The target is the translation initiation factor IF-2 N-terminal domain-containing protein of Francisella tularensis.

Target sequence: AKKGNLKAPKVKKQEFPKPVENTVRTVEIHEGLTVSELAQKMAVKGAEIVQVLFNMGVMATINPSLDQDTAILIVEEMGHKYTLH

Starting minibinder sequence: SPEEEARQRRELRRWLRSIARTARRKGYSAAVVRETFATFAYMAKKDGYNRAIVDRVVGEEFREFLAQ

Predicted complex (target, then binder):
Amino acid sequence: AKKGNLKAPKVKKQEFPKPVENTVRTVEIHEGLTVSELAQKMAVKGAEIVQVLFNMGVMATINPSLDQDTAILIVEEMGHKYTLH
Amino acid sequence: SPEEEARQRRELRRWLRSIARTARRKGYSAAVVRETFATFAYMAKKDGYNRAIVDRVVGEEFREFLAQ
């Protein structure tokens, strides 16, 4: 409140934000990351990742394990951020 | 449940048709599409889709691809 304008605290505590977005994640990418692991980290189906890769023209056949550059492309295409390990 | 099975068919079909459209547009061979559909089926089963539904839908969509 301002609550009161009468007793306003000296230091304003901001409201705590609710979780801002459930759809944007920071995905940790390590060597040997599989399509299944990446799907789990992004909360999507692995089958969808196969479709995304094919439509990007990156690979004609998907190996269960992803190289790092490919994993980065998928993460960015699906709207997420990443860190490398 | 019948509703869940229908949902699974719709989701799988949507993705496979997207793959097929790209394959036609870019002129990918039937062999390439077959391998991609096999990988897709493997992943869908790992995702928890019903195995019989996956096999049926993938088979139907590949036959459609060959027919065109």
């Amino acid at each position: 409140a301002k609550k009161g304008n009468l007793k306003a605290p000296k230091v304003k505590k901001q409201e705590f934000p609710k979780p801002v977005e459930n759809t944007v994640r920071t995905v940790e990418i390590h060597e040997g990351l599989t399509v299944s692991e990446l799907a789990q980290k992004m909360a999507v189906k692995g089958a969808e990742i196969v479709q995304v890769l094919f439509n990007m023209g990156v690979m004609a056949t998907i190996n269960p394990s992803l190289d790092q550059d490919t994993a980065i492309l998928i993460v960015e295409e699906m709207g997420h951020k990443y860190t490398l390990h | 449940s019948p509703e869940e099975e229908a949902r699974q068919r719709r989701e799988l079909r949507r993705w496979l048709r997207s793959i097929a459209r790209t394959a036609r547009r870019k002129g990918y061979s039937a062999a390439v599409v077959r391998e991609t559909f096999a990988t897709f089926a493997y992943m869908a089963k790992k995702d928890g889709y019903n195995r019989a539904i996956v096999d049926r839908v993938v088979g139907e969509e590949f036959r459609e691809f060959l027919a065109q």

All structures and binding outcomes here are computational predictions, and none has been measured.

Is swapping W to H at position 15 affinity-enhancing, affinity-reducing or neutral? In the binder's first helix, W15 lies against target K45, A47, E48 and Q51.

Result: Strongly affinity-reducing, by prediction. H15 keeps target E48 and Q51, hydrogen-bonding to the latter, but loses K45 and A47. In this design, the new bond apparently cannot make up for the smaller ring.

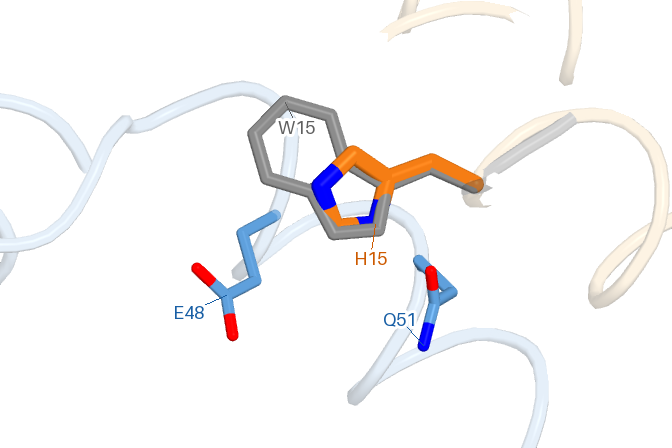
W to H at position 15 near target E48 and Q51, with the old binder laid onto the new pose (old side chain gray, new orange, target residues blue). In every panel, a dashed line is a polar contact in that particular model; the discussion ignores those that don't recur across predictions.

How does a variant with I to D at position 19, T to S at 36 and F to V at 40 bind compared with the current lead? Binder I19 touches target Q51 and F54. In the second helix, T36 touches target F54 and hydrogen-bonds to the A60 backbone, while F40 meets target A47 and V50.

Result: It is predicted to bind far more weakly. These positions retain only target F54 and V50, and binder W15 and S18 also lose contacts. Smaller side chains and a charge beside an aromatic ring probably spoil the hydrophobic fit.

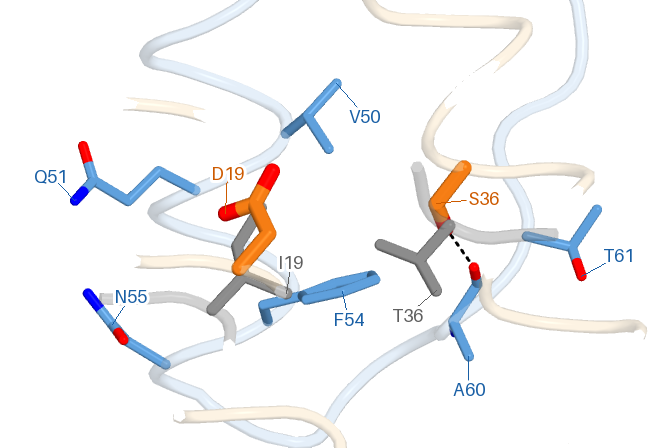
T to S at position 36 and I to D at 19, near target Q51, F54 and A60.

Would V to T at position 32, T to A at 36 and A to M at 44 mature affinity? Along the second helix, V32 touches target A60, T36 engages target F54 and A60, and A44 grazes target A47.

Result: No, predicted affinity erodes sharply, and no reliable binding pose emerges. Alanine cannot supply threonine's hydrogen bond and methionine may crowd the interface, but neither effect is isolated.

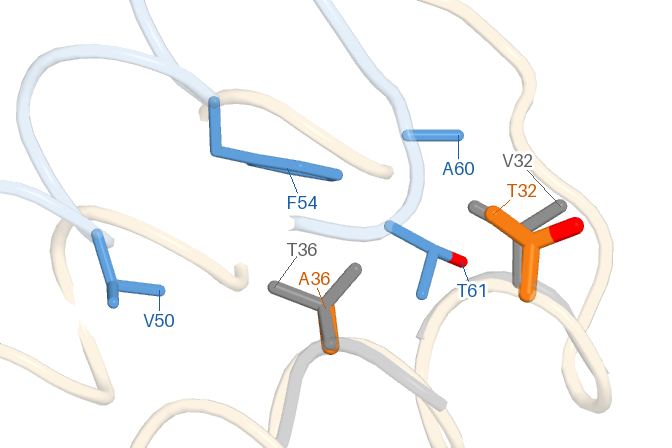
T to A at position 36 and V to T at 32, laid onto the earlier pose near target F54 and A60.

Would E to Q at position 35, F to M at 40 and Y to K at 49 hurt the binder's grip? Second-helix E35 touches target T61, F40 covers target A47 and V50, and loop residue Y49 rests against target K45.

Result: Yes, modelled binding weakens greatly, leaving the binder's placement uncertain. Losing two aromatic rings and putting a positive charge near target K45 may both contribute.

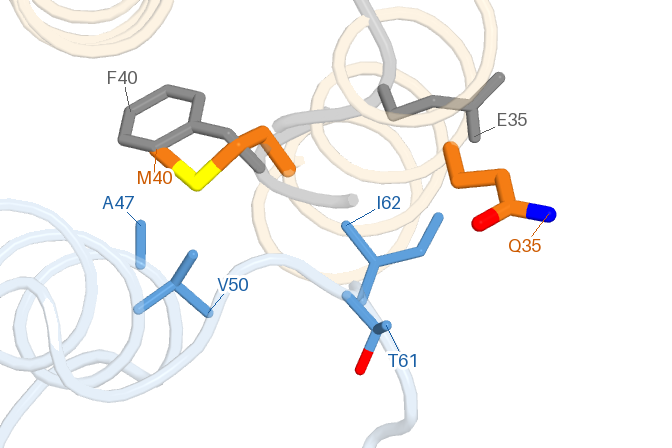
F to M at position 40 and E to Q at 35, near target A47, V50 and T61.

Do I to M at position 19, Y to H at 42 and M to F at 43 weaken the interaction? Binder I19 meets target Q51 and F54. In the second helix, Y42 has no consistent partner, while M43 touches target V35, S36, G46, A47 and V50.

Result: No, the predicted interaction tightens, and this variant becomes the current lead. M19 keeps the same partners, H42 reaches target I62, and F43 sits against target V35, V50 and I62. Binder T39 also gains target A60 and T61. Better coverage of the hydrophobic patch around target I62 may explain the gain, though no single swap can claim it.

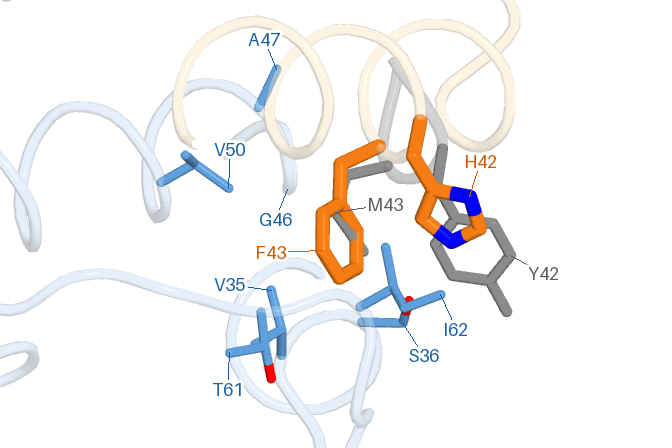
M to F at position 43 and Y to H at 42, near target V35, V50 and I62.

Is combining W to H at position 15, T to F at 22 and T to F at 36 affinity-enhancing, affinity-reducing or neutral? W15 spans target K45, A47, E48 and Q51. First-helix T22 touches target F54 and hydrogen-bonds to N55, while binder T36 now touches only target F54.

Result: Strongly affinity-reducing in the model, with no dependable pose. Phenylalanine cannot keep the bond to target N55, and two added rings may crowd target F54.

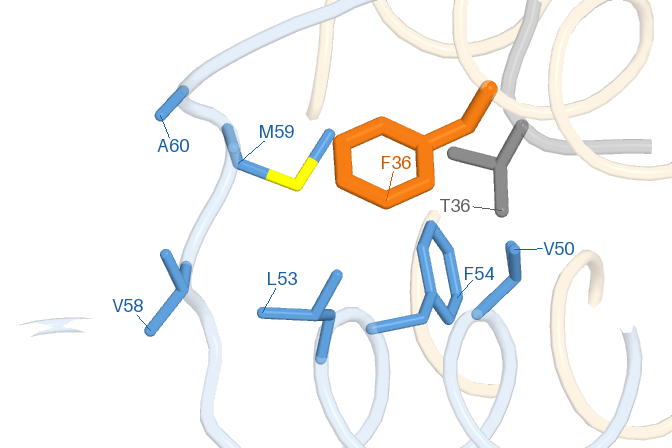
T to F at position 36, near target F54, M59 and A60.

How does a variant with W to E at position 15, T to Y at 36 and A to G at 44 compare with the current lead? W15's target partners include E48, T36 touches target F54, and A44 brushes target A47.

Result: It is expected to bind far more weakly and cannot be placed reliably. Glutamate may repel target E48, tyrosine may be too bulky, and glycine tends to destabilize helices.

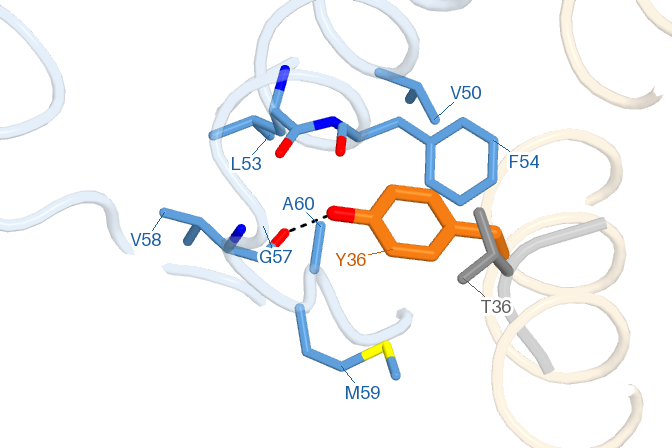
T to Y at position 36, near target L53, F54 and M59.

Would Y to F at position 28, E to K at 35 and D to I at 47 count as affinity-maturing? Loop residue Y28 touches target F54, and E35 now meets target M59. Second-helix D47 contacts target K45 and hydrogen-bonds to the backbone of G46 and A47.

Result: No, computed affinity falls steeply, and the pose is unresolved. Isoleucine's side chain cannot accept those backbone hydrogen bonds, a plausible cost alongside the charge reversal at binder position 35.

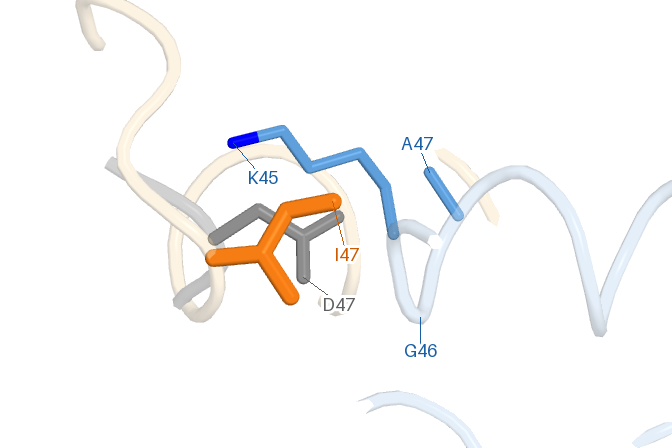
D to I at position 47, laid onto the earlier pose near target K45, G46 and A47.

Would E to S at position 35, F to H at 40 and F to L at 43 loosen the binder's grip? E35 touches target M59, F40 meets target A47 and V50, and F43 covers target V35, V50 and I62.

Result: Yes, predicted binding is much weaker, with no convincing arrangement of the pair. Polar histidine and smaller leucine probably cover the nonpolar surface around target V50 poorly.

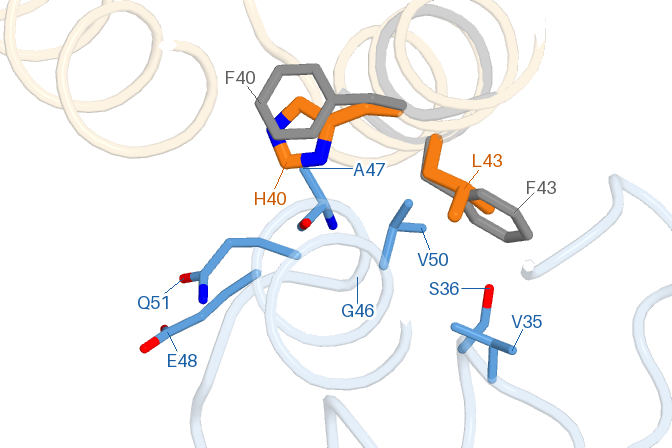
F to L at position 43 and F to H at 40, laid onto the earlier pose near target V35, A47 and V50.

Do H to F at position 42, K to T at 46 and D to Q at 47 weaken the interaction? H42 touches target I62, second-helix K46 skims target S36, and D47 bonds to the target backbone at G46 and A47.

Result: Yes, the modelled interaction weakens greatly and yields no trustworthy pose. Longer, neutral glutamine may suit those backbone amides less well than aspartate, although the other swaps could also matter.

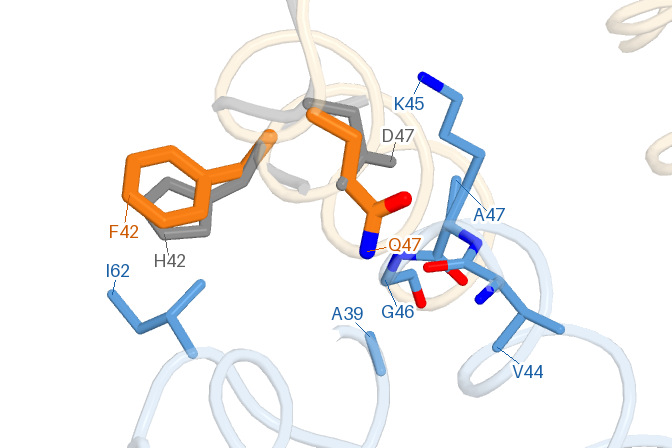
D to Q at position 47 and H to F at 42, laid onto the earlier pose near target G46, A47 and I62.

Is T to Q at position 36 affinity-enhancing, affinity-reducing or neutral? In the current lead, T36 touches only target F54.

Result: Affinity-enhancing, by prediction, so this variant becomes the current lead. Q36 keeps target F54, adds M59 and restores the hydrogen bond to the A60 backbone. Binder Y28 also gains target M59. Glutamine seems long enough to lie along the hydrophobic side chains while its amide reaches the backbone.

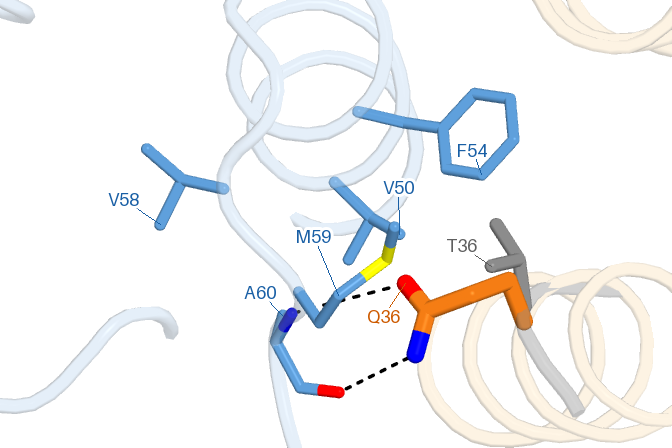
T to Q at position 36, near target F54, M59 and A60.

How does a variant with W to H at position 15 bind compared with this current lead? W15 still touches target K45, A47, E48 and Q51.

Result: It is predicted to bind about as well, and the current lead keeps tryptophan. H15 again touches target E48 and hydrogen-bonds to Q51, while binder F43 gains target A47. The same swap is costly in the starting design, so improved contacts elsewhere may now reduce reliance on the large ring.

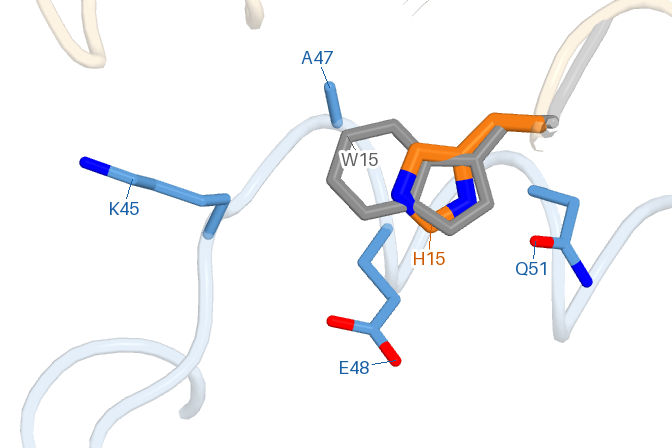
W to H at position 15, near target K45, A47, E48 and Q51.

Would Q to L at position 36, H to Y at 42 and K to Y at 46 mature affinity? Q36 engages target F54, M59 and the A60 backbone, H42 meets target I62, and K46 scarcely reaches target S36.

Result: No, expected affinity erodes badly, with no credible pose. Leucine lacks the amide needed for the backbone bond, a likely loss, though the tyrosines may contribute.

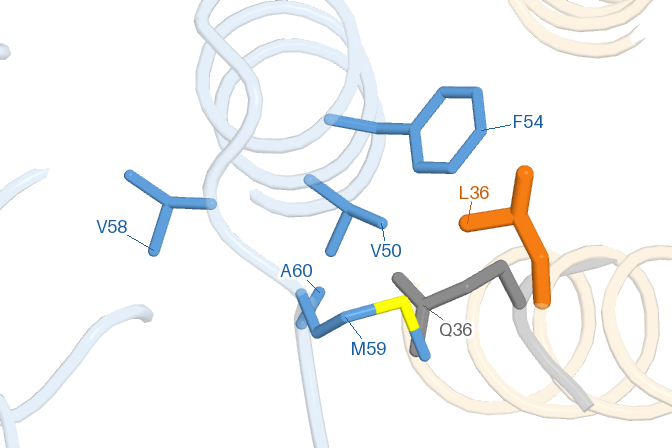
Q to L at position 36, near target F54, M59 and A60.

Would A to S at position 23, F to A at 40 and F to Y at 43 hurt the grip? First-helix A23 touches target F54, F40 meets target A47, and F43 covers target V35, V50 and I62.

Result: Yes, computed binding weakens greatly. S23 keeps target F54, A40 touches target V50 instead of A47, and Y43 trades target I62 for G46. Binder D47 loses its bond to target A47. Removing one ring and adding a hydroxyl to its neighbor may unsettle this stretch of helix.

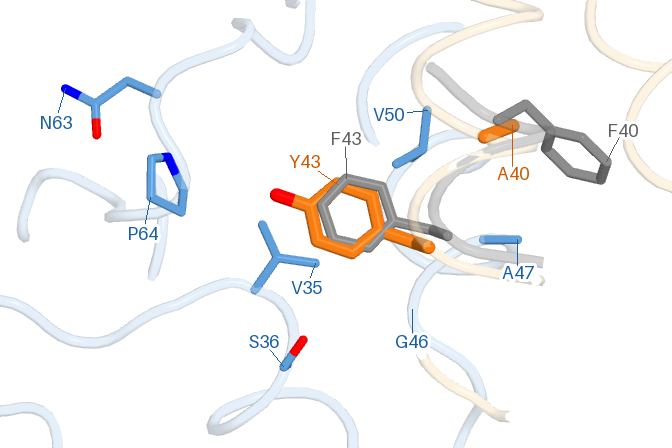
F to Y at position 43 and F to A at 40, near target V35, G46 and V50.

Does Q to V at position 36 weaken the interaction? Q36 lies against target F54 and M59 and bonds to the A60 backbone.

Result: Yes, the predicted interaction is far weaker. V36 retains only target F54, while binder T39 loses target A60 and T61, and binder H42 loses target I62. Glutamine's reach and hydrogen bond apparently help seat the second helix.

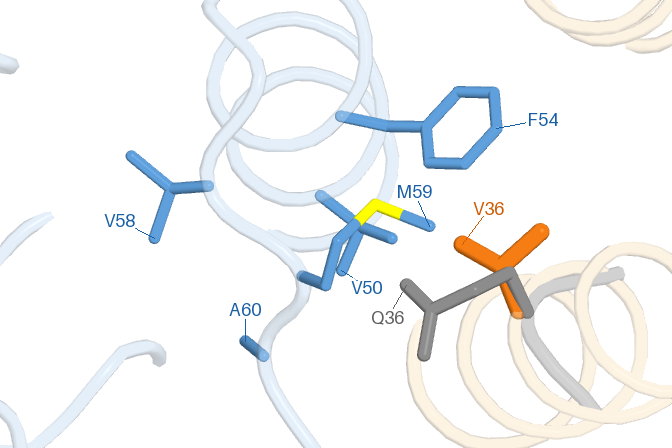
Q to V at position 36, near target F54, M59 and A60.

Is Q to Y at position 36 affinity-enhancing, affinity-reducing or neutral? It replaces the same glutamine beside target F54, M59 and A60.

Result: Strongly affinity-reducing in the prediction, with no settled pose. Tyrosine can hydrogen-bond, but its rigid ring probably fits poorly where flexible glutamine reaches the backbone.

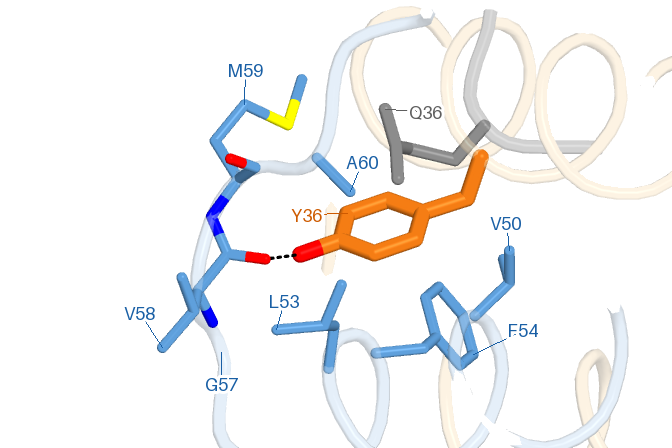
Q to Y at position 36, near target F54, M59 and A60.

How does a variant with A to M at position 23 compare with the current lead? A23 rests its methyl group against target F54.

Result: It is predicted to bind far more weakly. M23 still touches target F54, but binder W15 loses target K45 and Q51, and binder S18 loses its hydrogen bond to target N55. The extra bulk may push the first helix out of position.

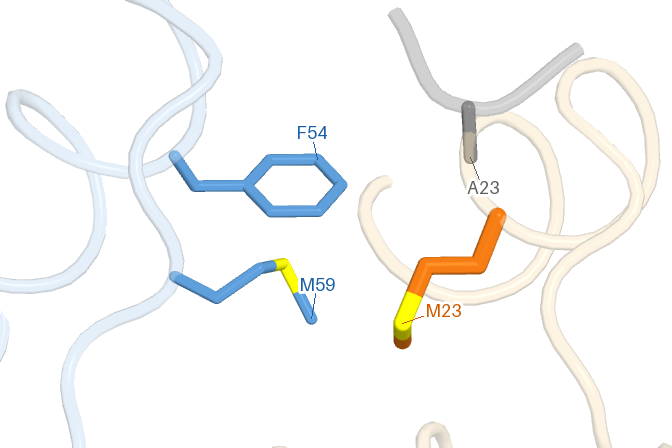
A to M at position 23, near target F54 and M59.

The best design carries I to M at position 19, T to Q at 36, Y to H at 42 and M to F at 43. It has a confidently modelled interface and is predicted to bind far better than the start.

Final sequence: SPEEEARQRRELRRWLRSMARTARRKGYSAAVVREQFATFAHFAKKDGYNRAIVDRVVGEEFREFLAQ

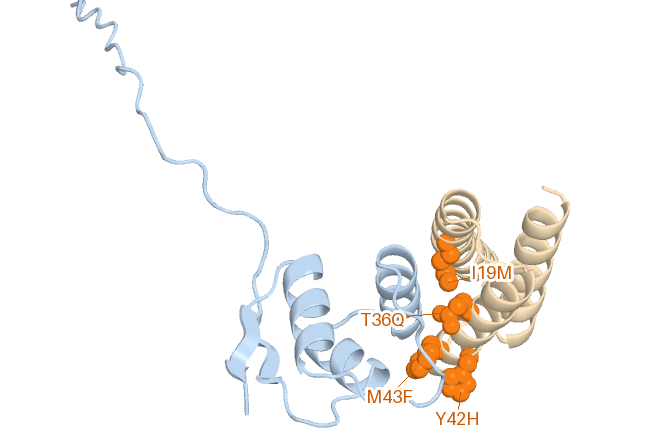
The final complex, with the target pale blue, the binder pale orange and side chains that differ from the start as orange spheres.

What does this target want from a binder? The predictions favor hydrophobic cover combined with hydrogen bonds to its backbone. The clearest preference is glutamine at binder position 36, reaching target A60, where valine and tyrosine fare far worse. Binder D47 makes similar bonds to target G46 and A47, while binder F40, H42 and F43 cover target A47, V35, V50 and I62, though the evidence for these comes from combined swaps.

Around target F54, the favored design places M19, T22, Y28 and a small alanine at position 23, with binder S18 and T22 bonding to target N55. Tryptophan is the safer choice at position 15, with histidine tolerated only in the improved interface. The predictions argue against bulk at position 23 and, less directly, against smaller or more polar replacements for F40 and F43 or the loss of D47.